Interviewer: The target is a thioesterase domain-containing protein.

Target sequence: MSFLENGLVTNLEALRLGLRGEGPRAGWSEALGARFAEVEPGRVVVELTADSQHRHPGGVVQGGVITQIADAAMGTSLLTLQPDQEANTTINLKINFLRPVVDGRIRAIGRIVEMGEDLLFSEAQVVNEAGKLVAQASSTCLRIPRDGGWR

Starting minibinder: SREAQEVLAQLISELQGRARDPRDREILDAFDQLLGQGDQPRAVYERMLSILERIARKNPGPRIEALVQRAREILSR

Predicted complex (target, then binder):
Amino acid sequence: MSFLENGLVTNLEALRLGLRGEGPRAGWSEALGARFAEVEPGRVVVELTADSQHRHPGGVVQGGVITQIADAAMGTSLLTLQPDQEANTTINLKINFLRPVVDGRIRAIGRIVEMGEDLLFSEAQVVNEAGKLVAQASSTCLRIPRDGGWR
Amino acid sequence: SREAQEVLAQLISELQGRARDPRDREILDAFDQLLGQGDQPRAVYERMLSILERIARKNPGPRIEALVQRAREILSR
């Protein structure tokens, strides 16, 4: 997470810079064409406009694409409330695919379930332009020190 | 490493049989899942051991103590 290096900004401030198109972009966001759409304490929205590059030969968006934006929304939602010297790693992620996507904008909406001493729990809903639920995900993450963190 | 994976799996299993605190049990289940994914970075194993040591202090026993010591030795290499 390069824009958090050297403690120049808080996690929330760094993500808000990304929301405004400022600061470095992650490779996955450029590869998929995904971006932060909303950033608030405990709530991050990642959006993607789906097109042919995201579809598998069966004509619908690959589940991995939907999973990627859900995981990003969940993980960064946790970061907005974690101390700046702390990151997280995903222990598990469960996702249910509820509606196919062919094209158009989809939004992964991350939120906090619980901020435990060691484990972090979050959820995401992925919705299409009509507001219909495309997927529902949950994750368990482990708090880990950021490079040079925790003393 | 496979050795770290194996000793931590044994420690988790022993603690799962003893721990009464619901939060500790939840952590142990999550770590069991994490180890089931395959090998992890050393930093993740070190974090797991730190947390398992805390749980182990609440649930003392000679086998648990031996497994903690063995895990420390493997991860100190």

Designer: Every structure and outcome here is a model's prediction, plausible but not verified by measurement.

Interviewer: What happens with E26->H and V44->Q in the binder?

Designer: The mutant ranks worse than the start. E26, on helix 2, grazes target L119 and F121, and V44, on helix 3, grazes target T89 and L142. Polar glutamine may suit that spot poorly, but the model cannot place the mutant reliably, and either change could be responsible.

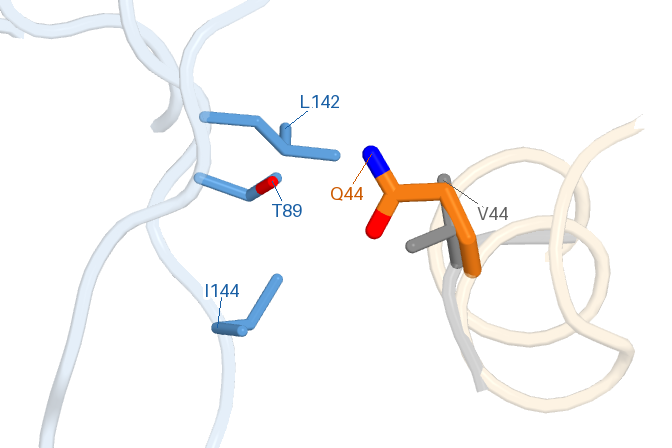
V44->Q overlaid on the earlier pose near target T89, L142 and I144, with the old side chain gray, the new orange and target residues blue. The close-ups each come from a single predicted structure, whose polar contacts are dashed; the text goes by what most predictions agree on, which may be fewer bonds.

Interviewer: And R54->H, on helix 3?

Designer: Predicted binding is weaker. R54 forms salt bridges with target E117 and D118. The new pose is uncertain, but histidine, shorter and mostly neutral, probably cannot replace that charge pairing.

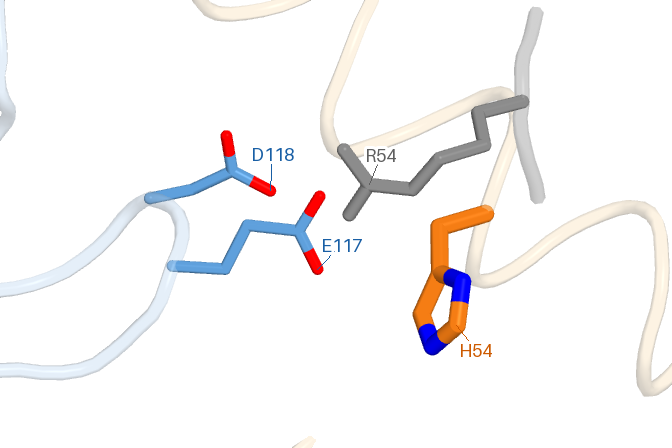
R54->H beside target E117 and D118.

Interviewer: What about E26->N with L34->V, both on helix 2?

Designer: That is inferior by the score. Binder L34 rests against target I91, which the shorter valine may struggle to reach. Without a dependable pose, its effect cannot be separated from that of the peripheral change at 26.

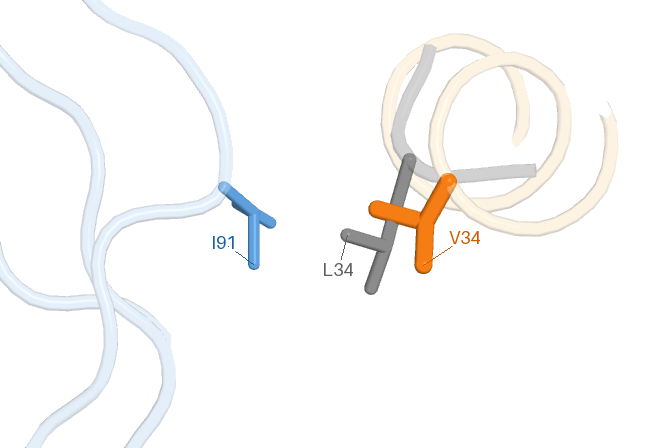
L34->V beside target I91.

Interviewer: How do R23->N and R54->Y fare?

Designer: They are predicted to weaken binding, and the placement is unclear. R23, on helix 2, pairs with target E114, as R54 does with E117 and D118. Both replacements are neutral, so lost charge attraction is a likely cause.

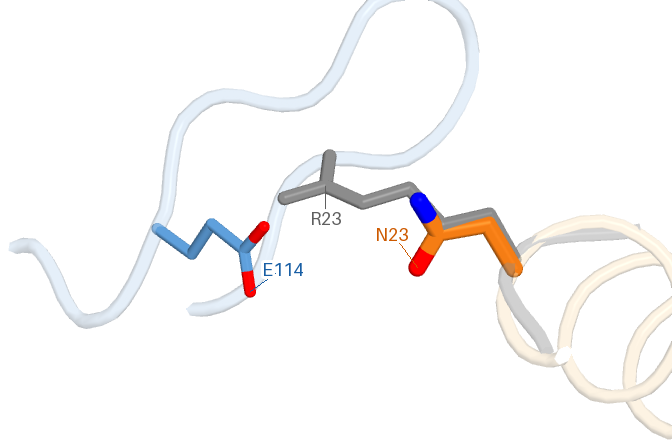
R23->N overlaid on the earlier pose near target E114.

Interviewer: And A43->N, on helix 3?

Designer: It ranks better and becomes the incumbent, the design to build on and beat. Alanine has no steady contact, whereas asparagine lies against target P145 and hydrogen-bonds to its backbone. The longer, polar side chain seems to add an anchor.

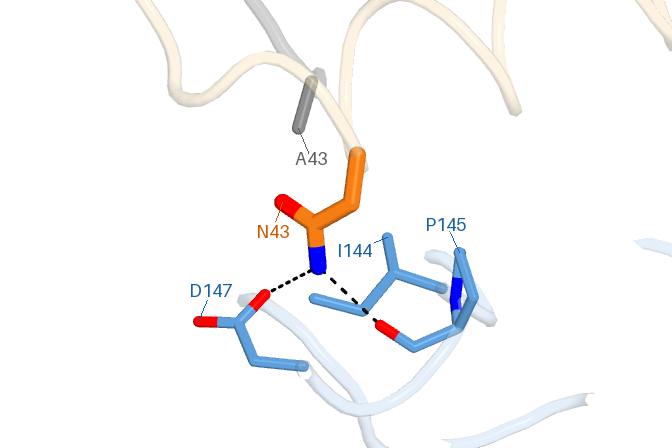
A43->N near target I144, P145 and D147.

Interviewer: What do R47->D and I51->Y do on that helix?

Designer: Predicted binding is far weaker, with no reliable pose. Binder R47 forms a salt bridge with target D118, hydrogen-bonds to the backbones of E117 and R143, and lies against L142 and I144. Binder I51 also presses on D118. Aspartate could repel that acid, and tyrosine could crowd it.

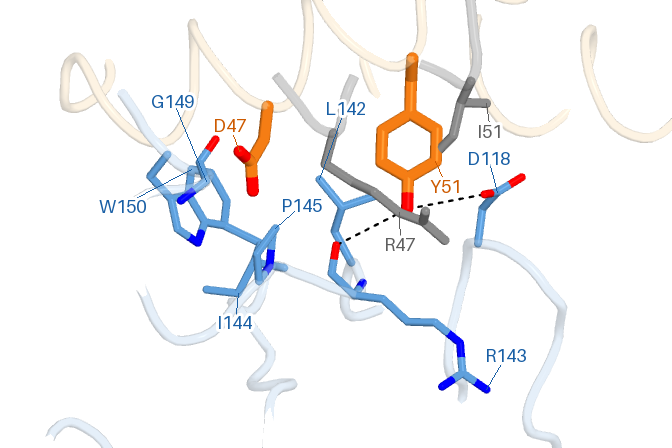
R47->D and I51->Y near target D118, L142, R143 and I144.

Interviewer: And R47->K with I51->W?

Designer: This also ranks far worse, and its pose is unresolved. Lysine keeps the charge but lacks arginine's branched array of hydrogen-bond donors, while tryptophan may be too bulky beside target D118. Either could explain the drop.

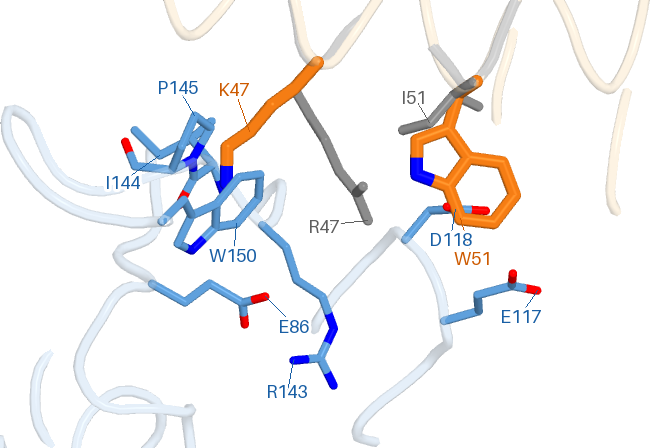
R47->K and I51->W overlaid on the earlier pose near target E117, D118 and R143.

Interviewer: How about E26->W and I51->T?

Designer: By the model, the mutant is far less likely to bind, and no clear pose emerges. E26 only brushes target F121, so I suspect the smaller, polar threonine against target D118, though the tryptophan may contribute.

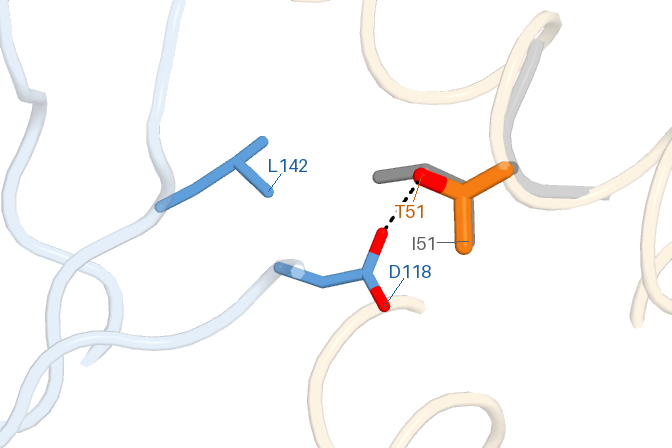
I51->T near target D118 and L142.

Interviewer: And M48->R with I51->V, both on helix 3?

Designer: It is far inferior by the score, with an uncertain placement. M48 lightly touches target L142, a hydrophobic neighbor that may not tolerate a charge. Valine also trims a carbon from the side chain that meets target D118.

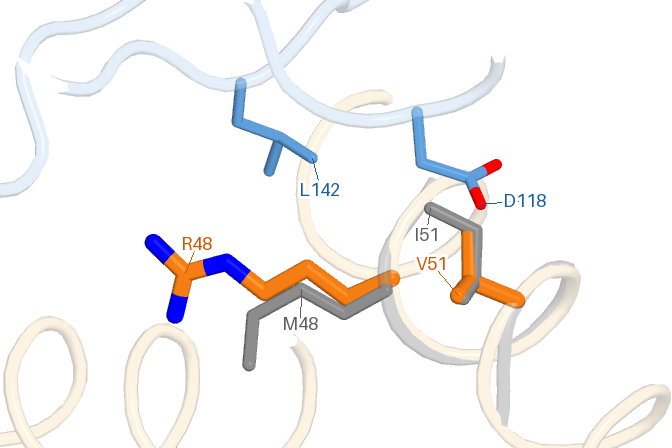
M48->R and I51->V overlaid on the earlier pose near target D118 and L142.

Interviewer: What does I27->R do on helix 2?

Designer: Predicted binding is about the same, so the incumbent stays. Arginine keeps isoleucine's packing against target D118 and L119 and adds salt bridges to E117 and D118. Those bring no evident gain, perhaps because binder R47 and R54 already engage these acids.

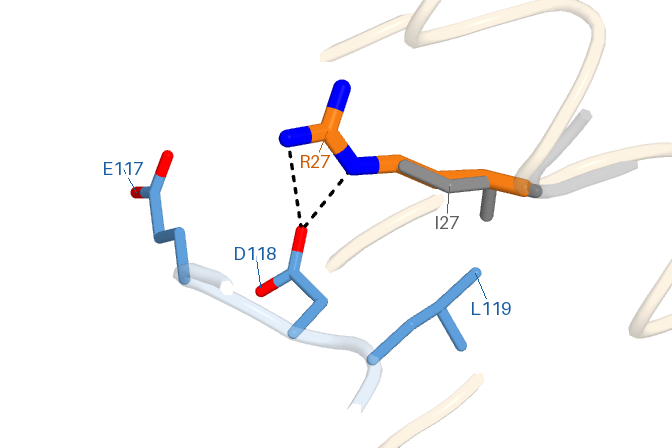
I27->R beside target E117, D118 and L119.

Interviewer: And I27->L with A30->L?

Designer: The pair is predicted to strengthen binding, and both changes join N43 in the incumbent. The target partners stay the same: D118 and L119 for position 27, I91 and L119 for 30. Binder R47 also gains packing against target R143. Leucine may fill the hydrophobic patch better than alanine, but neither change is tested alone.

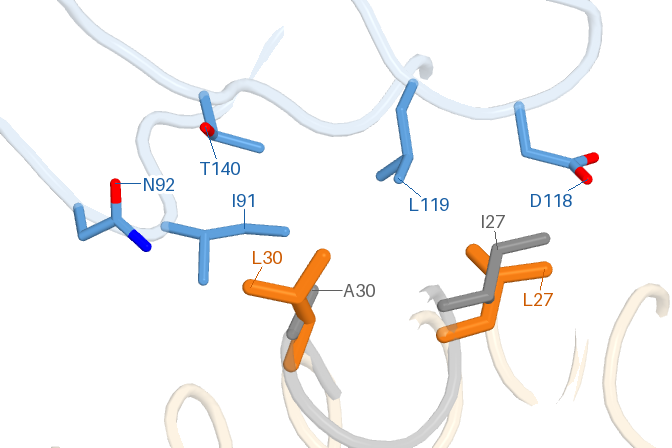
I27->L and A30->L near target I91, D118, L119 and T140.

Interviewer: What comes of L30->V with I51->Y?

Designer: It ranks far worse and cannot be placed with confidence. Valine may cover less of target I91 and L119, while tyrosine again brings a large ring to the position facing target D118.

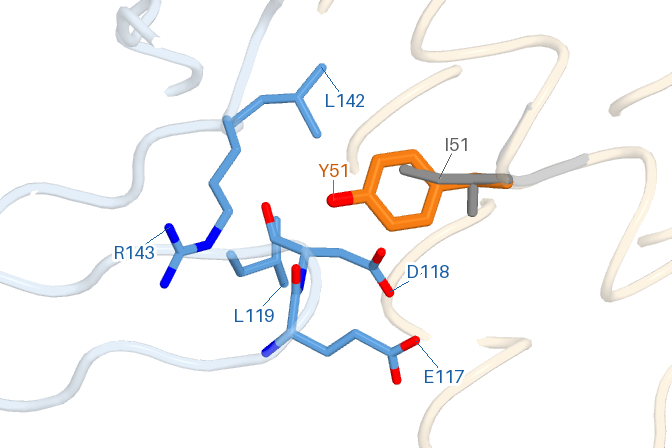
I51->Y overlaid on the earlier pose near target E117, D118, L119 and L142.

Interviewer: And L27->F with Q33->L, on helix 2?

Designer: Predicted binding is much weaker. F27 still meets target D118 and L119, but L33 loses glutamine's hydrogen bond to target N92 and only skims I91 and N92. Binder R54 loses its salt bridge to target E117. These losses seem to outweigh new packing between binder R47 and target W150.

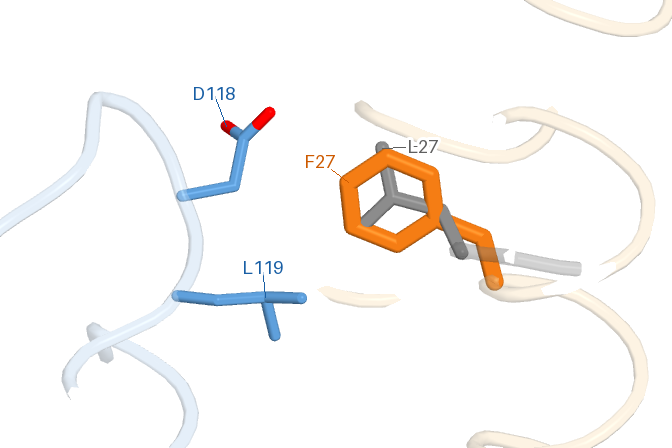
L27->F beside target D118 and L119.

Interviewer: How about Q33->M and R42->K?

Designer: The mutant ranks worse. Methionine lies against target I91 and N92 but gives up the hydrogen bond to N92. That is the likelier cause, since binder position 42, on helix 3, has no steady target contact before or after.

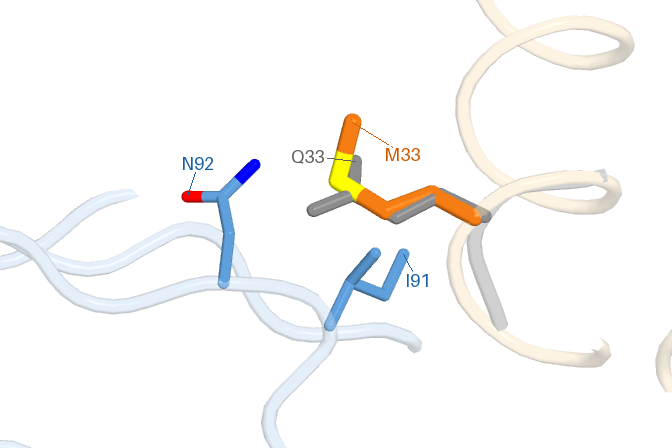
Q33->M beside target I91 and N92.

Interviewer: And F31->W, on helix 2?

Designer: The model makes it far less likely to bind. F31 sits against target L142, and the larger double ring probably does not fit, though there is no trustworthy pose to confirm that.

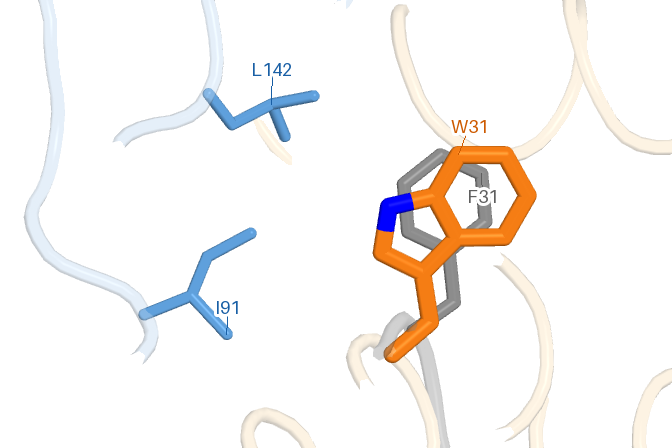
F31->W near target I91 and L142.

Interviewer: What about F31->L with S50->Q?

Designer: This is superior by the score and becomes the incumbent. L31 keeps the contact with target L142, and binder L34 now reaches target T89. On helix 3, Q50 brushes target W150, where serine has no steady contact. A smaller residue at 31 may let helix 2 settle better, but the credit belongs to the pair.

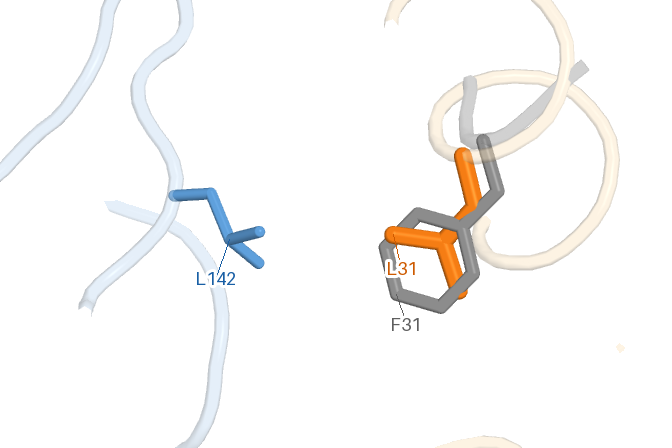
F31->L beside target L142.

Interviewer: And Q33->Y with E46->Q?

Designer: Predicted binding is weaker. Tyrosine keeps glutamine's packing against target I91 but not the hydrogen bond to N92, and binder L34 loses target T89. Q46, on helix 3, only grazes target P145, apparently too little to compensate.

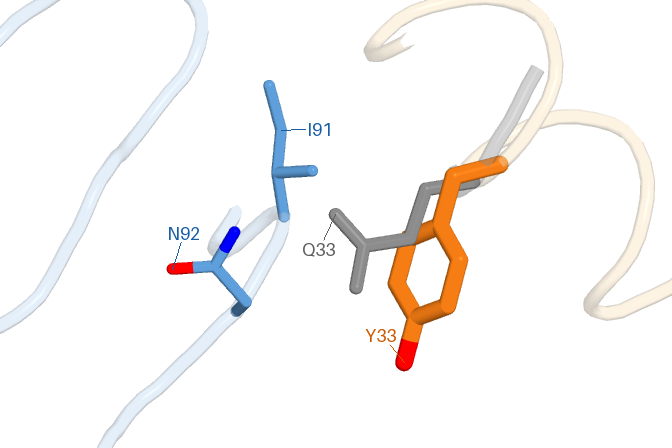
Q33->Y beside target I91 and N92.

Interviewer: How do L34->M and I51->F fare?

Designer: They rank far worse, leaving no credible pose. Flexible methionine may fit target T89 and I91 less snugly than leucine, and phenylalanine may crowd target D118.

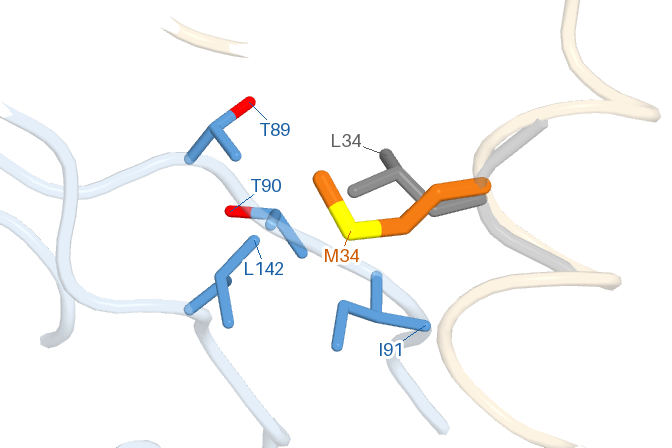
L34->M overlaid on the earlier pose near target T89, T90, I91 and L142.

Interviewer: Which design is best overall?

Designer: The incumbent carrying I27->L, A30->L, F31->L, A43->N and S50->Q. It ranks far better than the start, and its interface is predicted with confidence.

Its sequence: SREAQEVLAQLISELQGRARDPRDRELLDLLDQLLGQGDQPRNVYERMLQILERIARKNPGPRIEALVQRAREILSR

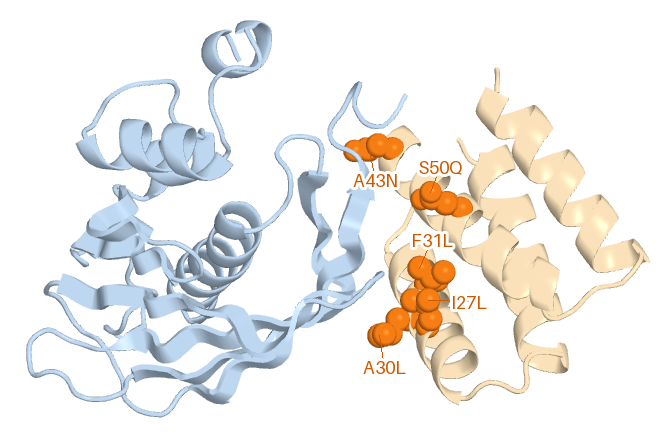
The final complex, with the target pale blue, the binder pale orange and side chains that differ from the start as orange spheres.

Interviewer: So what does this target want from a binder?

Designer: On helix 2, the predictions favor leucines at 27, 30, 31 and 34, covering target strand residues T89, I91, L119, T140 and L142. Beside them, Q33 hydrogen-bonds to target N92, and Q37 to the backbones of target T90 and I91.

On helix 3, they favor arginines at 47 and 54 facing the target's acidic loop at E117 and D118, with R47 also reaching the target backbone and W150. I51 rests on target D118, V44 on T89 and I144, and N43 supplies a hydrogen bond to the backbone of P145.

They disfavor tryptophan at 31, losing the charge at 54, and side chains at 33 that drop the bond to target N92. Every mutant replacing R47 or I51 ranks far worse, even with similar residues, so both look worth keeping, although each of those mutants carries two changes.